Client: The target is an SCP2 domain-containing protein from Acidimicrobiia: MTAARPPADMPVFPSDEWVDWLDAALSECRVDDSVGLVLEYHASDDDGSVFCWHVRIASGRVSAAVGRAGEAHGQPVLTLASDRDTAQAIAIEGESAQRAFAEGRLRFSGDPRLLLAARPAMEAIGAVLAGAD

The starting nanobody is: EVQLVESGGGVVQPGGSLRLSCAASGFSIRDNEMYWYRQAAGIERELIASIDINGRKYYVKSVKGRFTISRDNSENTMYLQMNSLRAEDTGLYYCATVFINEERLELETHWGQGTLVTVSS

A model of the two together, with the target as the first chain:
Amino acid sequence: MTAARPPADMPVFPSDEWVDWLDAALSECRVDDSVGLVLEYHASDDDGSVFCWHVRIASGRVSAAVGRAGEAHGQPVLTLASDRDTAQAIAIEGESAQRAFAEGRLRFSGDPRLLLAARPAMEAIGAVLAGAD
Amino acid sequence: EVQLVESGGGVVQPGGSLRLSCAASGFSIRDNEMYWYRQAAGIERELIASIDINGRKYYVKSVKGRFTISRDNSENTMYLQMNSLRAEDTGLYYCATVFINEERLELETHWGQGTLVTVSS
């Protein structure tokens, strides 16, 4: 797989602006209507602070929002927790989440089968991050 | 039981070639992202190549163009063809995968035992 290069207008990761930008970029994305789940990301810094955002997959659409997903809508949640560098590698640089897990840099909470259901949405996110192609 | 068994390591001179095999049992390599790692003495294991379920291949810069990852789903075996070997390629080579254990609802990382590659003149 060719390494992804972020679009020139992408806000600095991680930030609320980055998440809002991602959400807007995903507005035209379509996935299988049958998939309903949330991916919740926690990116921790050296000082113990944690930046959180989540991606919701529902009704054939993919959206992104700052913060924890909560329990609204009754959808299952898979949480991905890592340090900031690992979160950047996965979110921006195209690193496999499963590889980061194998190396002990990423922890999952929730039903790991959700990764299989989420894969088309994760590929769509990767396409957005690779830019206008 | 999930098992990964590497073979094909040995002693070669710089510029030589080796082909490593990773025989998998207890799961299908078709359904899993598969990895080759190497570990030189006294340092952390490093990723060198991967192949995903769609057959897309990834290589780190130090091996790109010299190493080729492949798999044979019918033999449930992954390969690493290593050409133009250098002294810095010396180390233990591991295959690995992340397996979803559906009975326990857990991710499990499985590593082989490793096969030793020594590149020396």

Consultant: Every structure and binding outcome here is a computational prediction, not a measurement.

Client: Numbering each chain sequentially, what happens with the binder edits Tyr35 to Arg in CDR1 and Leu107 to Val in CDR3?

Consultant: Predicted affinity decreases sharply. Originally, Tyr35 lies against target Arg99 and hydrogen-bonds to its backbone, while Leu107 meets target Phe101, Phe108 and Pro112. The variant cannot be placed reliably; charge repulsion and lost hydrophobic contact are plausible causes.

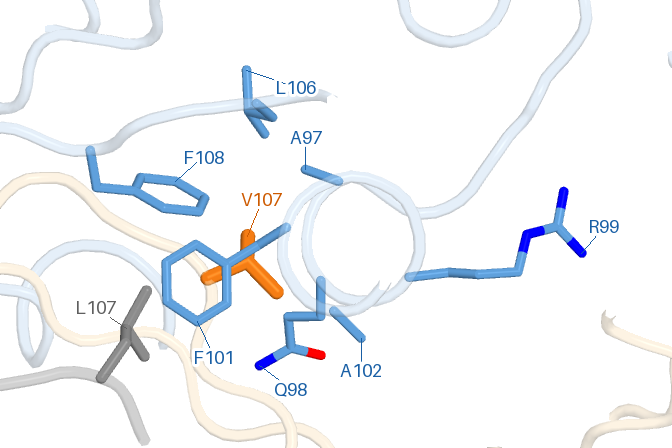
Leu107 to Val, overlaid on the earlier pose near target Phe101 and Phe108, with the old side chain gray, the new orange and the target blue. These views use one predicted model apiece and draw its polar contacts as dashes; the text follows the consensus of the predictions, so the two can differ.

Client: What about Tyr58 to Trp in CDR2 and Thr109 to Tyr in CDR3?

Consultant: This variant is predicted to bind far more weakly. Tyr58 rests on target Arg99, and Thr109 grazes target Phe101 and Ala102. The larger rings may crowd these spots, but there is no dependable pose to check.

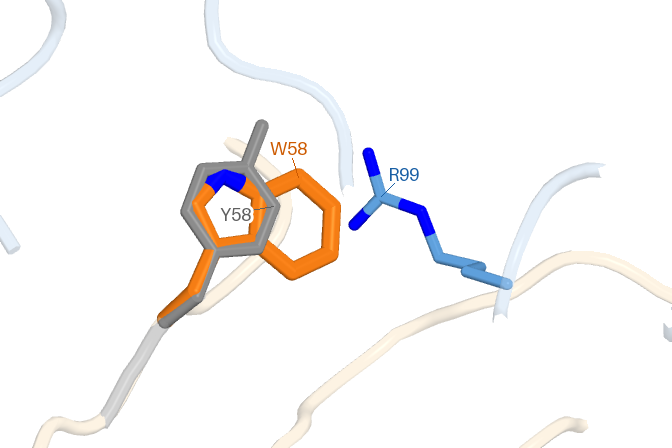
Tyr58 to Trp, overlaid on the earlier pose beside target Arg99.

Client: And Ile100 to Tyr with Leu107 to Met, both in CDR3?

Consultant: The pair is predicted to be strongly deleterious. Ile100 normally contacts target Pro112, Arg113 and Leu116, beside the patch under binder Leu107. The new shapes may fit this largely nonpolar surface poorly, though their placement is uncertain.

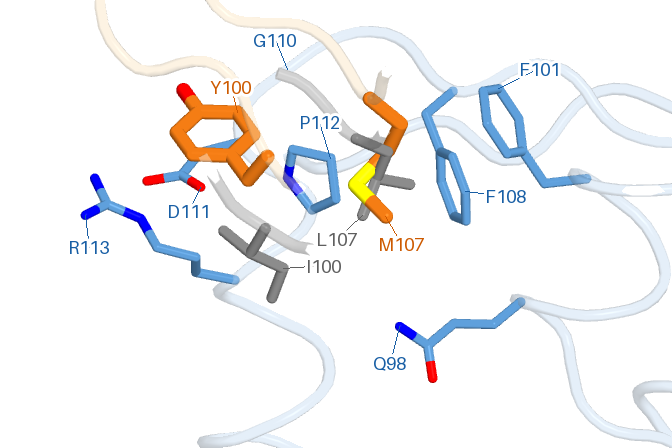
Ile100 to Tyr and Leu107 to Met near target Phe101, Pro112 and Arg113.

Client: Suppose CDR2 takes Arg56 to Leu, and CDR3 takes Val98 to Trp, Ile100 to Glu and Leu105 to Val?

Consultant: That is far inferior by the score, so the start remains the best design so far. There, Arg56 touches target Met1, Val98 target Gln98 and Phe101, and Leu105 target Arg113. No convincing arrangement emerges for the variant. Putting charge into Ile100's nonpolar site could be costly, but no edit is isolated.

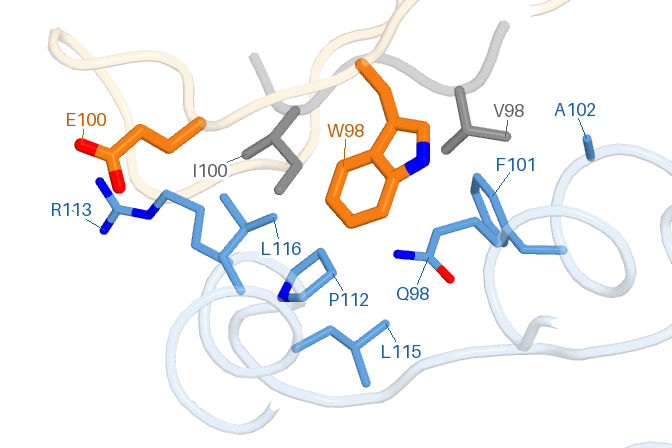
Val98 to Trp and Ile100 to Glu near target Phe101, Pro112 and Leu116.

Client: How do Ile53 to Trp and Tyr58 to His fare in CDR2?

Consultant: Predicted affinity increases, and both edits are kept. Ile53 only brushes target Arg119, whereas Trp53 lies against it and hydrogen-bonds to target Glu123, as an indole's broad face and NH allow. His58 retains contact with target Arg99, which gains a salt bridge from binder Glu33 and a hydrogen bond from binder Ser50. Either edit could be responsible.

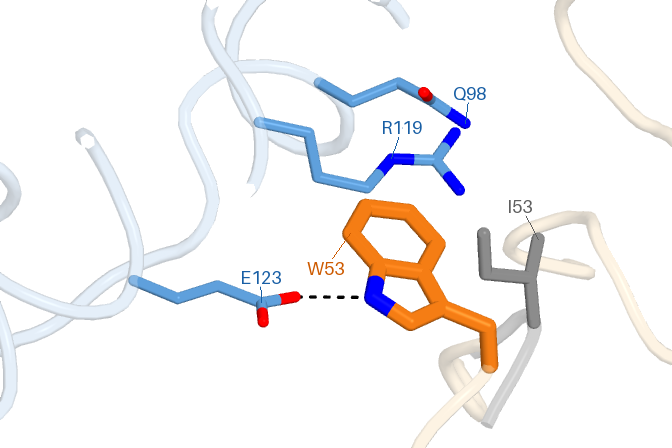
Ile53 to Trp beside target Arg119 and Glu123.

Client: What do Val98 to Leu and Thr109 to Leu do?

Consultant: The variant is predicted to bind more tightly and becomes the best design so far. Leu98 keeps valine's contacts with target Gln98 and Phe101 but drops Ala102. Position 109 shifts its faint touch from target Phe101 to Ala102, and binder Tyr35 loses a hydrogen bond to target Gln98. These contacts do not explain the gain.

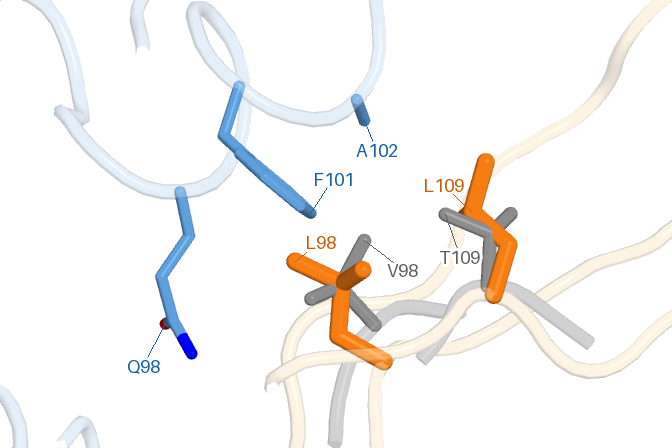
Val98 to Leu and Thr109 to Leu near target Gln98, Phe101 and Ala102.

Client: What follows from Trp53 to Ile with Leu98 to Val?

Consultant: Predicted affinity decreases. Ile53 still meets target Arg119 but cannot hydrogen-bond to target Glu123, and both smaller side chains lose their packing against target Gln98. Their shorter reach may account for the decline.

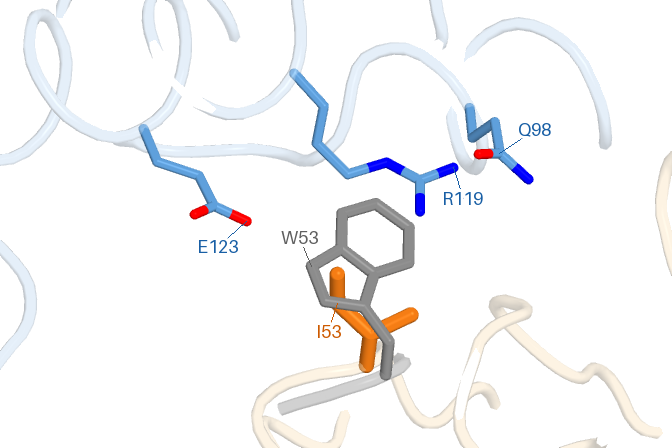
Trp53 to Ile near target Gln98, Arg119 and Glu123.

Client: And Glu33 to Tyr in CDR1, with Ile100 to Val, Glu102 to Ser and Leu105 to Phe in CDR3?

Consultant: Much weaker binding is predicted, in a different pose. Glu33's hydrogen bond to target Ser96 and Glu102's salt bridge to target Arg113 disappear. Tyr33 instead meets target Phe101 and Phe108, Val100 moves to target Phe101 and Ala102, and Phe105 to target Arg99. The lost polar pairs may help orient the binder.

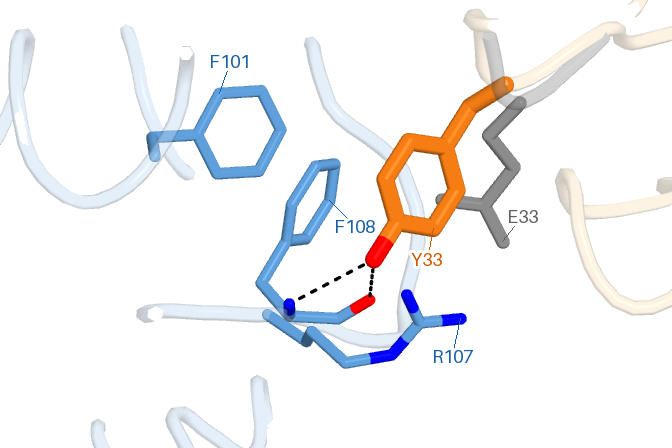
Glu33 to Tyr near target Phe101 and Phe108, with the old binder overlaid on the new pose.

Client: How about Trp53 to Ile with Leu105 to Gly?

Consultant: It is inferior by the score. Position 53 again loses target Gln98 and Glu123, and binder Ser50 loses its hydrogen bond to target Arg99. Leu105 skims target Gly110 through Arg113, while glycine grazes only Pro112 and may loosen the loop.

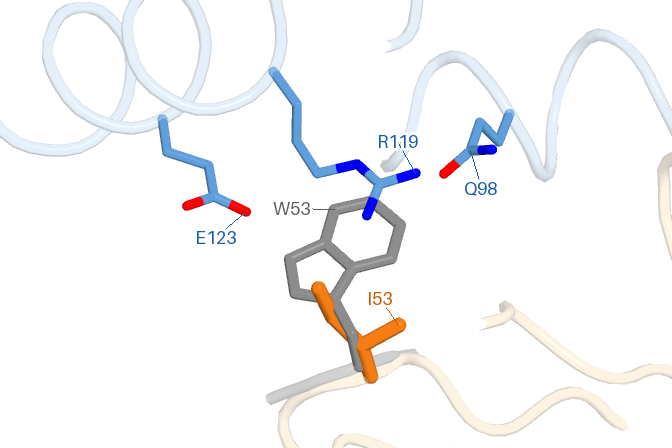
Trp53 to Ile with target Gln98, Arg119 and Glu123.

Client: What about Glu33 to Ser and Arg56 to Glu?

Consultant: Predicted affinity decreases steeply, leaving no trustworthy pose. Serine may be too short to replace Glu33's hydrogen bond to target Ser96. Arg56 has no stable partner at this stage, although reversing its charge could still matter.

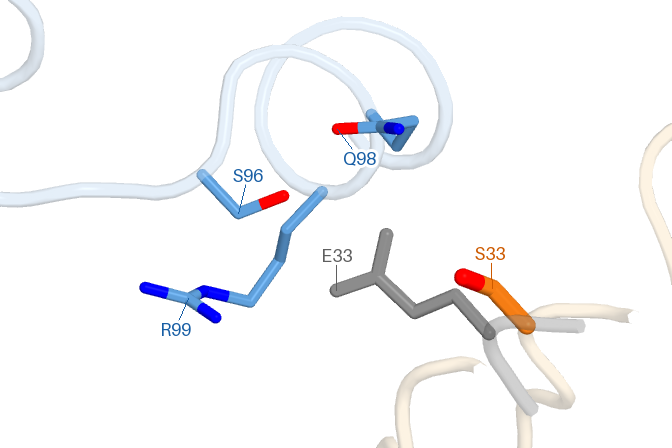
Glu33 to Ser near target Ser96 and Arg99.

Client: And Tyr35 to Leu with Trp53 to Asp?

Consultant: Together they are predicted to be highly deleterious, and the binder's position is unresolved. Tyr35 hydrogen-bonds to target Gln98's backbone and rests against target Arg99 and Ala102. Leucine lacks its hydroxyl, while Asp53 lacks tryptophan's broad surface and might repel target Glu123.

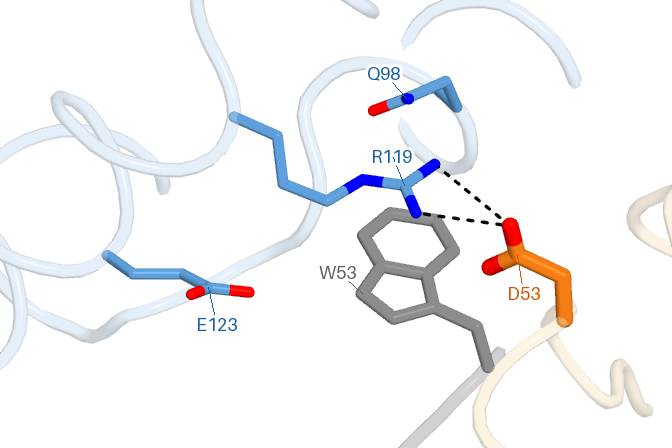
Trp53 to Asp near target Arg119 and Glu123.

Client: What comes of Asn32 to His in CDR1, Trp53 to Ile and Asn54 to Tyr in CDR2, and Leu107 to Trp?

Consultant: This variant is superior by the score, and all four edits carry forward. Leu107 contacts target Phe101 and Phe108; Trp107 also reaches target Pro112, Leu115 and Leu116, though binder Ile100 gives up Leu116. Tyr54 leans against target Glu123, replacing asparagine's hydrogen bond. Ile53 keeps only target Arg119, and position 32 has no lasting contact either way. Fuller coverage of the hydrophobic patch plausibly helps, but the credit cannot be separated.

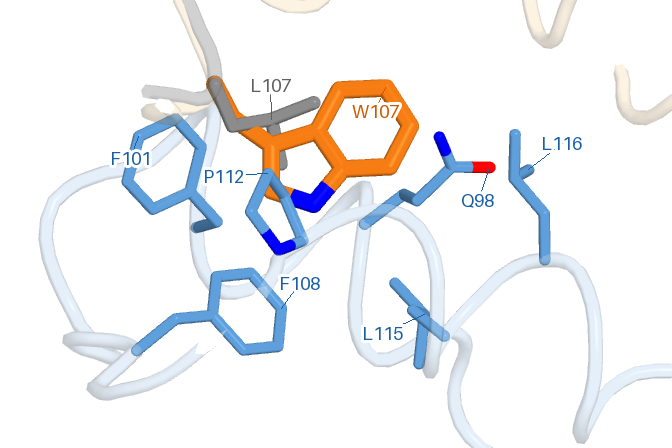
Leu107 to Trp among target Phe101, Phe108, Pro112, Leu115 and Leu116.

Client: What about Ser50 to Thr in CDR2, with Ile100 to Val?

Consultant: The binder is predicted to bind far more weakly. Thr50 still touches target Arg99 but loses serine's hydrogen bond, and binder Leu109 loses its contact with target Ala102. Val100 keeps isoleucine's partners, target Pro112 and Arg113. The missing bond may matter, but these modest changes only partly explain so large a drop.

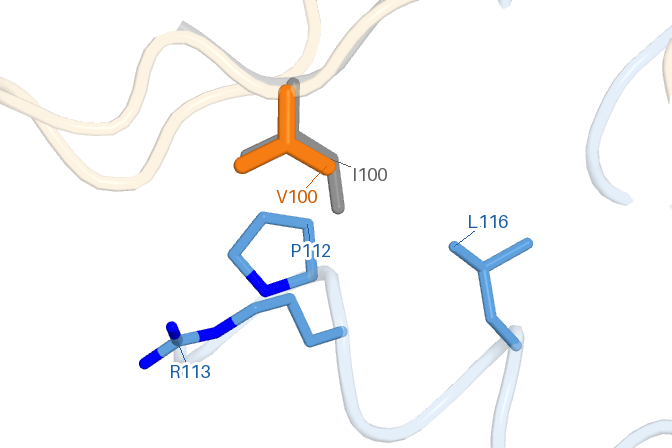
Ile100 to Val beside target Pro112 and Arg113.

Client: And Ile53 to Glu with Leu105 to Tyr?

Consultant: Predicted affinity decreases greatly. Glu53 replaces packing against target Arg119 with a salt bridge, and binder Glu33 and Asp52 pair with that arginine too. However, binder Arg56 now sits near its like charge, and Tyr105 only grazes target Pro112, where leucine rests firmly. Repulsion and the cost of stripping water from charges may outweigh the new bridges.

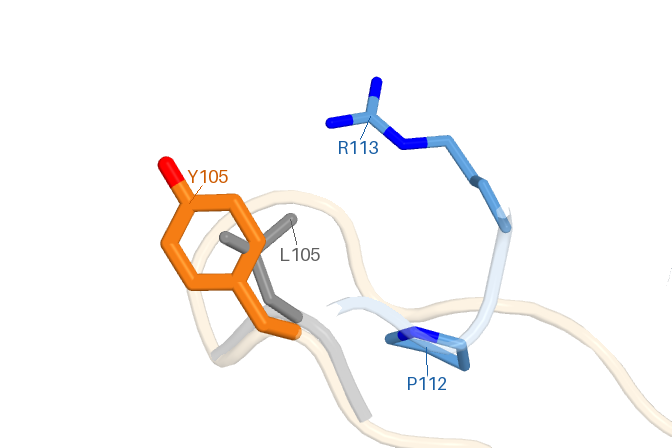
Leu105 to Tyr near target Pro112 and Arg113.

Client: How do Tyr54 to Asn, Leu98 to Val, Trp107 to Leu and Leu109 to Ile fare?

Consultant: The set is predicted to be deleterious and is not kept. Leu107 misses target Leu115 and Leu116, and Asn54 loses target Glu123, while Val98 and Ile109 retain their positions' partners. Salt bridges from binder Arg56 to target Glu123 and binder Glu102 to target Arg113 also vanish. This fits a benefit from the large aromatics without isolating it.

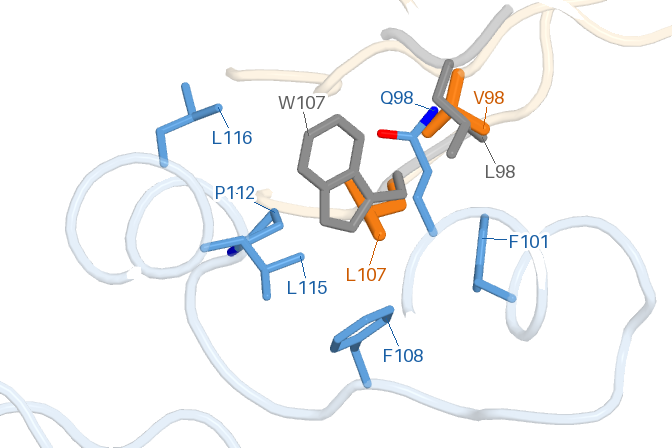
Trp107 to Leu and Leu98 to Val near target Phe101, Leu115 and Leu116.

Client: Which design is best overall?

Consultant: The one carrying Asn32 to His, Asn54 to Tyr, Tyr58 to His, Val98 to Leu, Leu107 to Trp and Thr109 to Leu. It has a confidently modelled interface and is predicted to bind far more tightly than the start: EVQLVESGGGVVQPGGSLRLSCAASGFSIRDHEMYWYRQAAGIERELIASIDIYGRKHYVKSVKGRFTISRDNSENTMYLQMNSLRAEDTGLYYCATLFINEERLEWELHWGQGTLVTVSS

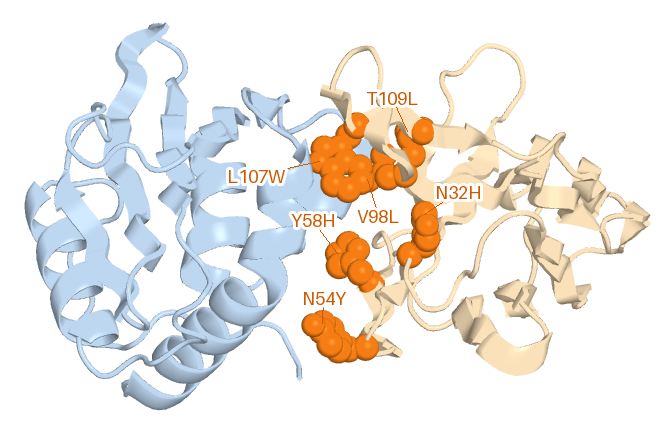
The final complex, with the target pale blue, the binder pale orange and side chains differing from the start as orange spheres.

Client: What does this target want from a binder?

Consultant: The predictions favor a hydrophobic CDR3 face: Trp107 across the target patch of Phe101, Phe108, Pro112, Leu115 and Leu116, flanked by the binder's aliphatic Leu98, Ile100, Leu105 and Leu109. Around target Arg99 they favor binder Tyr35, framework Leu47, His58 and a small, hydrogen-bonding Ser50. Binder Ile53 and Tyr54 supply uncharged packing against target Arg119 and Glu123. Polar links join binder Glu33 to target Ser96, Arg56 to target Glu123, and Glu102 to target Arg113.

Because the edits come in groups, individual preferences are tentative. Still, the predictions argue against replacing binder Glu33, Tyr35, Ile100 or Leu105, and against an acid at position 53, even one that forms a salt bridge.